# Fitting a nanobody to a Hahella HNH domain-containing protein

The site on this HNH domain-containing protein from Hahella posed a problem of mixed chemistry. Tyrosines and aliphatic side chains lay among charged groups and amides, so a binder had to cover oily surface without stranding polar atoms that had been bonded to water. All structures and binding effects described here were computed, and none were measured.

Target: MLDSERNYPRDIDGCQLCRRDVPSLTRHHLIPKTLHGKKNIRRQYDRDYLNKAIVWVCRPCHSFIHGLKSESELATYYNSLESLRALPEVQEFAQWLGSKPAGFSPKKKLRKKGG

Starting nanobody: QVQLQESGGGTVQPGGSLKLSCSAAPETTSLIAMMGWFRQAPGQEREFVAGIVLSIGYTYYADSVKGRFTISRDNAMNAVYLQMNSVKAEDTAVYYCAAARNVRSLSSESGYDYWGQGTQVTVSS

The two are predicted to dock like this:
């Protein structure tokens, strides 16, 4: 795949969860953007960090992690790439999805919200 | 349990340079989300120097060292470095490596879970 066909930085080698080499990735804010105005978040992180703390993931992976954990849980307990990758459900989903072609999109997302 | 090992401390002349290293055992890499350096001069409180959020390479610095010190990491992700340039007498301190399981409180001691034993840096003419 040519670099000019990608919508993400050259130092990103595909989805940072499933590892597939796909042309289009989404930005996942490690501290979800809806929380950036909250007092406890702004006390812990400056604006520069909040805006730059991004990992690049394909849409199925992005939807999966938001279906698995609430935004508060993501911000508090799973706010790094390593902590996301350490979740067993993420490991299983990412391994399964990683075996699929780049254009594959799952029809149904796993829902594990509310935990 | 994460154990951190500092190295590279020593004596350096004012205006000189020194590079500190901190490593963690390879099996603990998945437990570490950020690493940083703190320092403590005799009779002073331990203060933040520099840190890095490992997964995204985000670096952050105390105002007193900006432009002079650079934190970086090994590509293997088991080690971080503190390049100290244009050192001053006030940089004399014991330097501690610190690591955290989660990213929060980037420049506060309370944000870090694991600590090394420290390495002495002495700036003297």
């Amino acid at each position: 795949m040519l670099d000019s066909e990608r919508n993400y930085p050259r130092d990103i080698d595909g989805c940072q969860l499933c590892r597939r080499d796909v042309p289009s990735l989404t930005r996942h804010h490690l501290i979800p953007k809806t929380l950036h105005g909250k007092k406890n978040i702004r006390r812990q992180y400056d604006r520069d960090y909040l805006n730059k703390a991004i990992v690049w993931v394909c849409r199925p992976c992005h939807s999966f992690i938001h279906g698995l954990k609430s935004e508060s849980e993501l911000a508090t307990y799973y706010n790094s790439l390593e902590s996301l990758r350490a979740l067993p459900e993420v490991q299983e989903f990412a391994q399964w999805l990683g075996s699929k072609p780049a254009g594959f999109s799952p029809k149904k997302k796993l829902r594990k919200k509310g935990g | 349990q994460v154990q951190l090992q500092e190295s590279g401390g020593g004596t350096v002349q004012p205006g000189g340079s020194l590079k500190l290293s901190c490593s963690a055992a390879p099996e603990t890499t998945s437990l570490i989300a950020m690493m940083g350096w703190f320092r403590q001069a005799p009779g002073q409180e331990r203060e933040f120097v520099a840190g890095i959020v490992l997964s995204i390479g985000y670096t952050y610095y105390a105002d007193s060292v900006k432009g002079r010190f650079t934190i970086s990491r090994d590509n293997a992700m088991n080690a971080v470095y503190l390049q100290m340039n244009s050192v001053k007498a006030e940089d004399t301190a014991v330097y501690y490596c610190a690591a955290a399981r989660n990213v929060r409180s980037l420049s506060s001691e309370s944000g870090y879970d694991y600590w090394g034993q420290g390495t002495q840096v002495t700036v003297s003419s």

Numbering runs sequentially along each chain, with no antibody scheme. Every substitution was in the nanobody, and each mutant was built on and compared with the current lead, initially the starting sequence.

## CDR2 and CDR3 around the target's Y49

The first mutant was Y58→F + V103→T. In CDR2, Y58 hydrogen-bonded to the target's D48 and lay against its Y49 and K52. In CDR3, V103 also touched Y49, with backbone hydrogen bonds to the target's Y45 and N79. The pair was predicted to weaken binding sharply, and no reliable pose emerged. Either removing the tyrosine hydroxyl or putting a polar group at 103 could have been responsible.

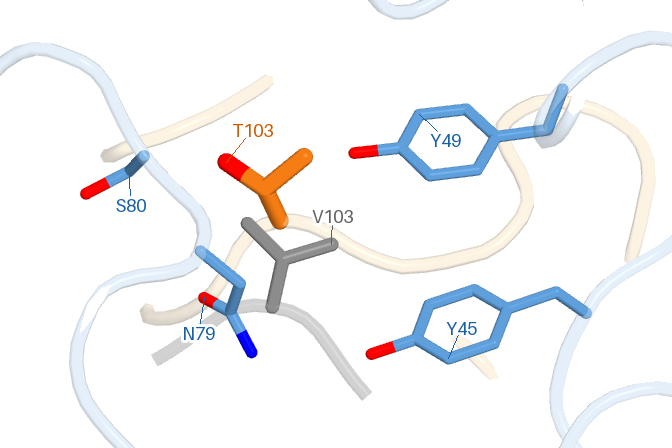
V103→T near the target's Y45, Y49, N79 and S80, with the old side chain gray, the new one orange and target residues blue. The close-ups each come from a single predicted structure, whose polar contacts are dashed; only those that persist from model to model count as bonds in the text.

Y112→F removed a hydroxyl from a CDR3 residue with no steady target contact. It was predicted to strengthen binding and became the current lead. F112 also stayed off the target, but the binder's R104 gained a backbone hydrogen bond to the target's Q44, suggesting an indirect effect on the loop.

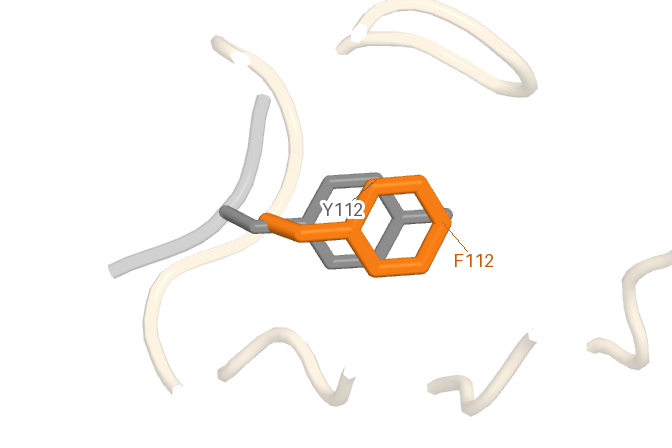
Y112→F, with no target residue close enough to draw.

S55→I + Y58→N altered two CDR2 contacts: S55 against the target's L81, and Y58 against its D48, Y49 and K52. Predicted binding weakened greatly, leaving the pose uncertain. Asparagine lacks tyrosine's reach and ring, while isoleucine may have crowded position 55.

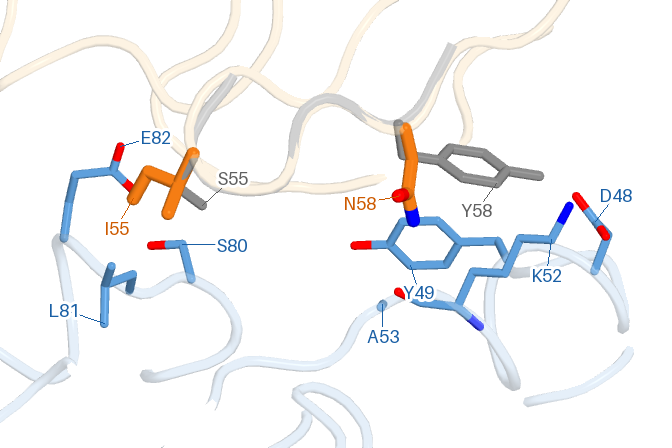
S55→I + Y58→N laid onto the earlier pose, near the target's D48, Y49, K52 and L81.

In CDR3, N102→V + S105→N replaced residues that only grazed the target's N79 and Q44, respectively. This mutant was predicted to strengthen binding and took over as the current lead. V102 brushed the target's T76 and N79, while N105 settled against Q44. The binder's R104 lost its bond to Q44, but its L106 gained a backbone-to-backbone one. A closer fit around Q44 plausibly helped, though neither substitution was tested alone.

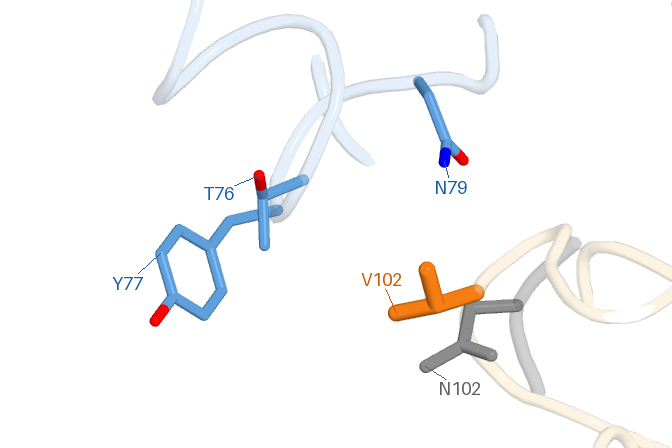
N102→V beside the target's T76, Y77 and N79.

Y58→F + R104→F removed the hydroxyl bonded to the target's D48, along with an arginine that skimmed its Q44 and Y45. The prediction was for much weaker binding, with no dependable placement. Both F58 mutants had now fared badly, implicating the hydroxyl, although each carried a second change.

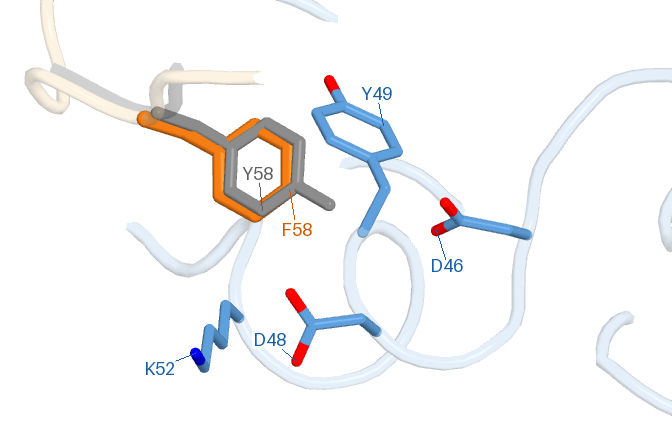
Y58→F near the target's D46, D48, Y49 and K52.

R101→F exchanged a charged CDR3 side chain, which had no lasting target contact, for an aromatic one. Binding was predicted to strengthen, and the current lead kept the substitution. F101 made no steady contact either, but the binder's S55 gained a hydrogen bond to the target's E82. The contacts did not explain how the two were connected.

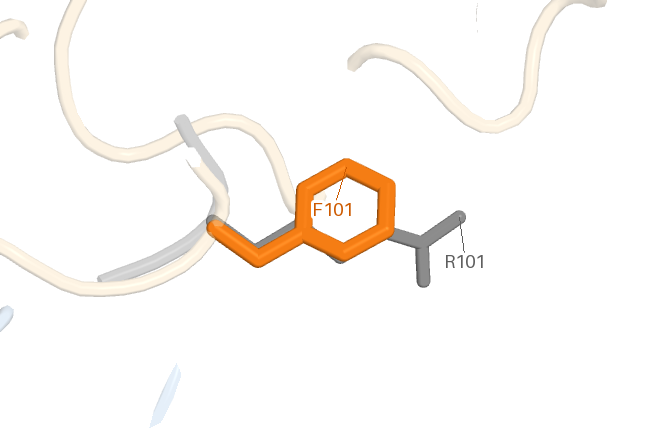
R101→F, with no target residue near enough to show.

## The flanks at the target's E82 and Q44

L54→F + I56→T changed CDR2 residues that lightly touched the target's E82 and rested on its A53, respectively. Together they were predicted to weaken binding severely. F54 lost steady contact, T56 still met A53, and the binder's S55 lost a backbone hydrogen bond to E82. New bonds from its Y58 to the target's D46 and Y49 backbone did not compensate. The ring may have shifted the loop, or threonine may have suited the nonpolar A53 poorly.

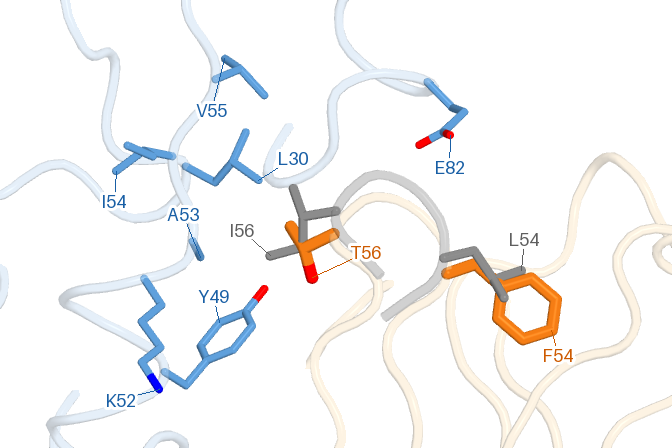
L54→F + I56→T near the target's L30, A53, I54, V55 and E82.

R104→V shortened a CDR3 side chain with only glancing contact to the target's Q44 and Y45. Weaker binding was predicted. Valine kept those light contacts, but the binder's N105 stopped packing against Q44 and its L106 lost the backbone bond there. Branching close to the backbone may have disturbed these neighbours.

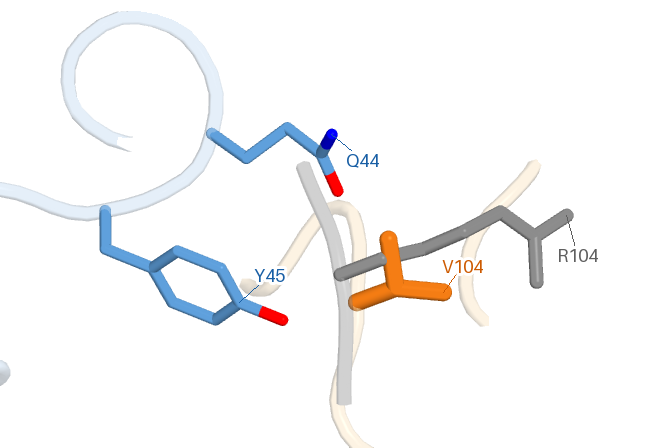
R104→V beside the target's Q44 and Y45.

T29→A trimmed a CDR1 residue with no consistent target contact. Predicted binding was essentially unchanged, so the current lead stayed. A29 remained clear of the target, and a bond gained from the binder's Y58 to the target's Y49 backbone brought no evident benefit.

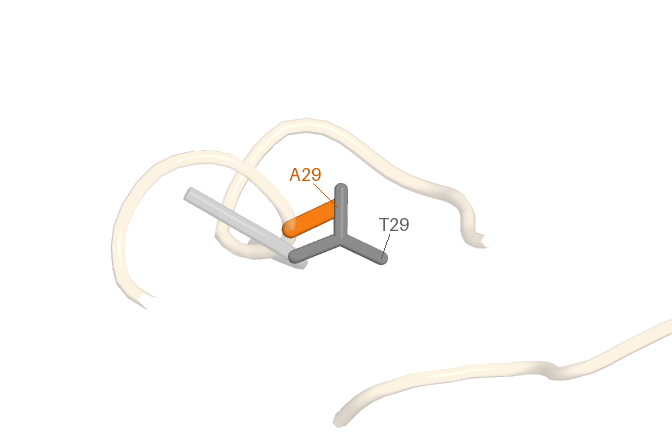
T29→A, with no target residue within drawing range.

S30→A + S55→T replaced two serines. S30, in CDR1, brushed the target's E82, while S55 touched its L81 and bonded to E82 through both side chain and backbone. The pair was predicted to weaken binding. A30 lost contact, and T55 packed against the target's S80, bonded to the L81 backbone and kept a bond to E82, though not the backbone one. The added methyl may have repositioned the loop, but S30→A could also have contributed.

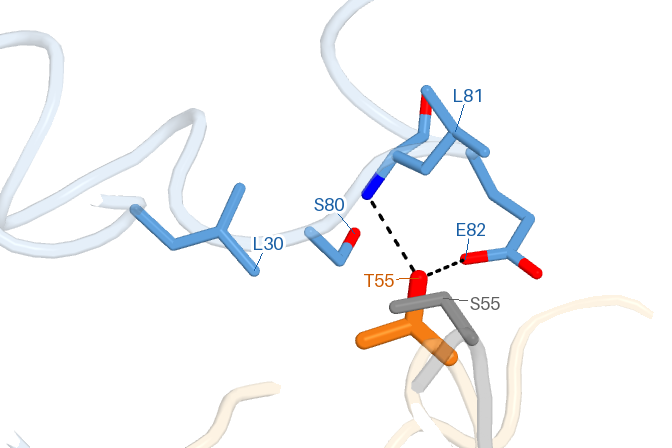
S55→T among the target's L30, S80, L81 and E82.

## CDR2 and CDR3 along the target's Q44 to K52 stretch

Y58→R put a flexible cation in place of the ring that lay across the target's D48, Y49 and K52 and bonded to D48. On its own, it was predicted to weaken binding drastically, and the pose became unreliable. Arginine could in principle pair with D48, but it probably could not reproduce the ring's fit, and the target's K52 might have repelled it.

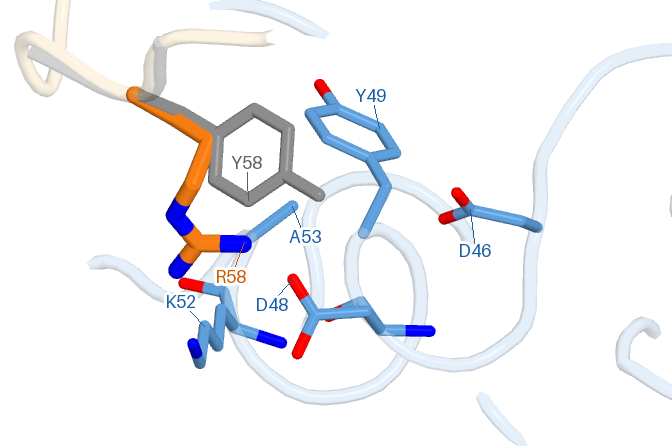
Y58→R laid onto the earlier pose, near the target's D46, D48, Y49 and K52.

L54→Y + S55→I enlarged both a residue at the edge of the target's E82 and the serine bonded to it. Modelled binding weakened steeply, with no trustworthy pose. Isoleucine cannot supply a side-chain hydrogen bond, and either larger residue may have crowded the loop.

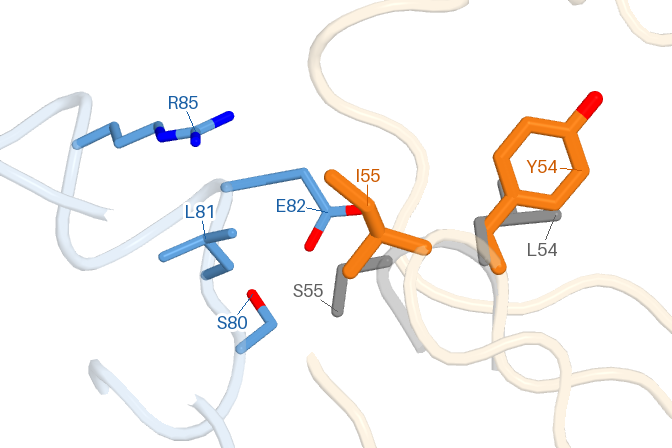
L54→Y + S55→I near the target's S80, L81, E82 and R85.

R104→L + N105→V made two CDR3 positions hydrophobic. R104 had skimmed the target's Q44 and Y45, while N105 packed against Q44 and bonded to it through the backbone. This was predicted to weaken binding greatly, and the nanobody's placement was left in doubt. Valine can form backbone bonds too, so altered loop shape or a poor match to the polar Q44 seemed likely.

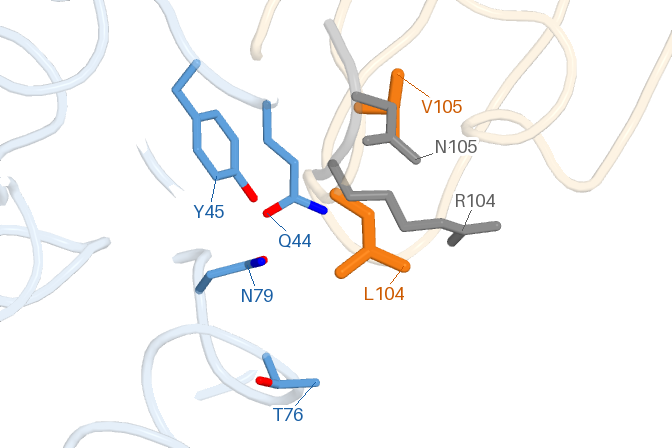
R104→L + N105→V near the target's Q44, Y45, T76 and N79.

Y58→L offered an aliphatic side chain to the target's D48, Y49 and K52, where tyrosine had packed and hydrogen-bonded. Far weaker binding was predicted, without a credible pose. Hydrophobicity alone was apparently insufficient, and the results at 58 fitted a need for both ring and hydroxyl.

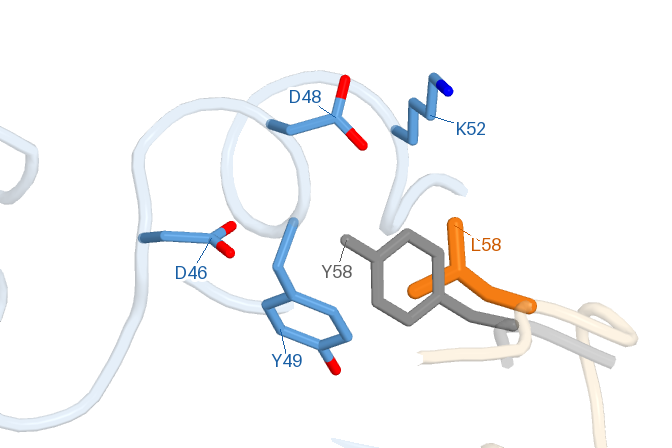
Y58→L beside the target's D46, D48, Y49 and K52.

## The interface rim and supporting loop positions

L54→F + R104→T replaced residues with slight contacts, L54 to the target's E82 and R104 to its Q44 and Y45. The mutant was predicted to weaken binding. Those contacts persisted and T104 also brushed the target's N79, but the binder's S55 lost its backbone bond to E82. Both F54 mutants lost that bond, hinting that the ring displaced the neighbouring backbone, although replacing R104 may also have hurt.

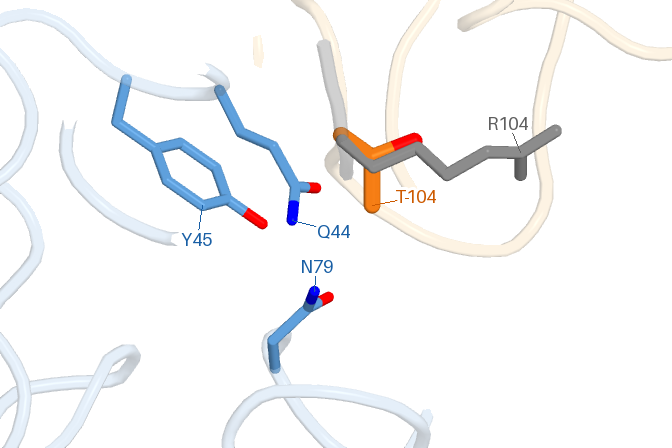
R104→T near the target's Q44, Y45 and N79.

M34→A + S107→G shrank a CDR1 and a CDR3 residue, neither in steady contact with the target. The combination was predicted to strengthen binding and was carried forward. Both positions stayed off the target, while the binder's Y58 gained a bond to the target's Y49 backbone. That bond had also appeared without benefit, so the contacts left the gain unexplained.

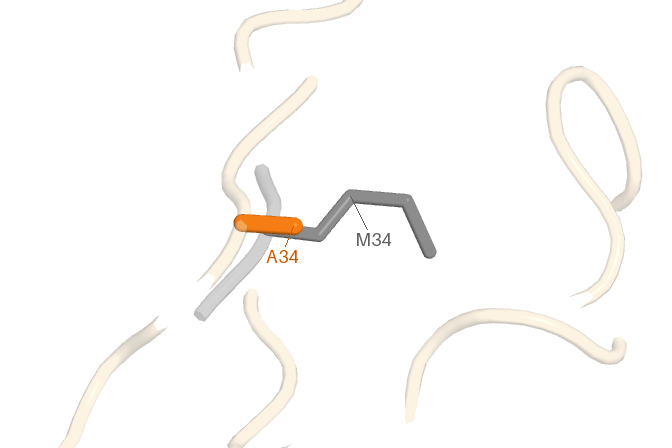
M34→A, with no target residue close enough to appear.

## What this target wants from a binder

The best design combined M34→A + R101→F + N102→V + S105→N + S107→G + Y112→F. It had a confidently modelled interface and was predicted to bind far more strongly than the start.

Final nanobody: QVQLQESGGGTVQPGGSLKLSCSAAPETTSLIAAMGWFRQAPGQEREFVAGIVLSIGYTYYADSVKGRFTISRDNAMNAVYLQMNSVKAEDTAVYYCAAAFVVRNLGSESGFDYWGQGTQVTVSS

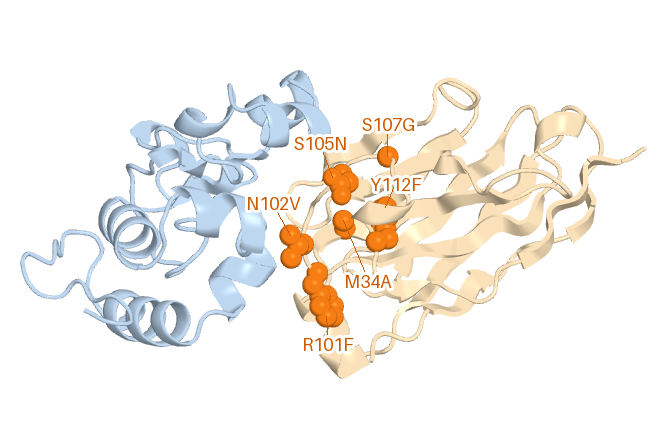
The final complex, with the target pale blue, the binder pale orange and side chains that differ from the start as orange spheres.

The predictions favored surrounding the target's Y49 with the binder's nonpolar V53, V103 and L106 and, most clearly, a tyrosine at 58 whose hydroxyl reached the target's D48. They also favored a small serine at 55 beside the target's L81 and E82, and a nonpolar I56 on its A53. In CDR3, the preferred arrangement had asparagine at 105 against the target's Q44, with backbone bonds from the binder's 103, 105 and 106 to the target's Q44, Y45 and N79. Of these binder positions, only 58 was varied alone.

The predictions argued against replacing the binder's Y58, adding bulk at 54 or 55, or exchanging R104 despite its light contact. Several gains came from positions off the target, which suggested preserving the contact residues and adjusting the loops that support them.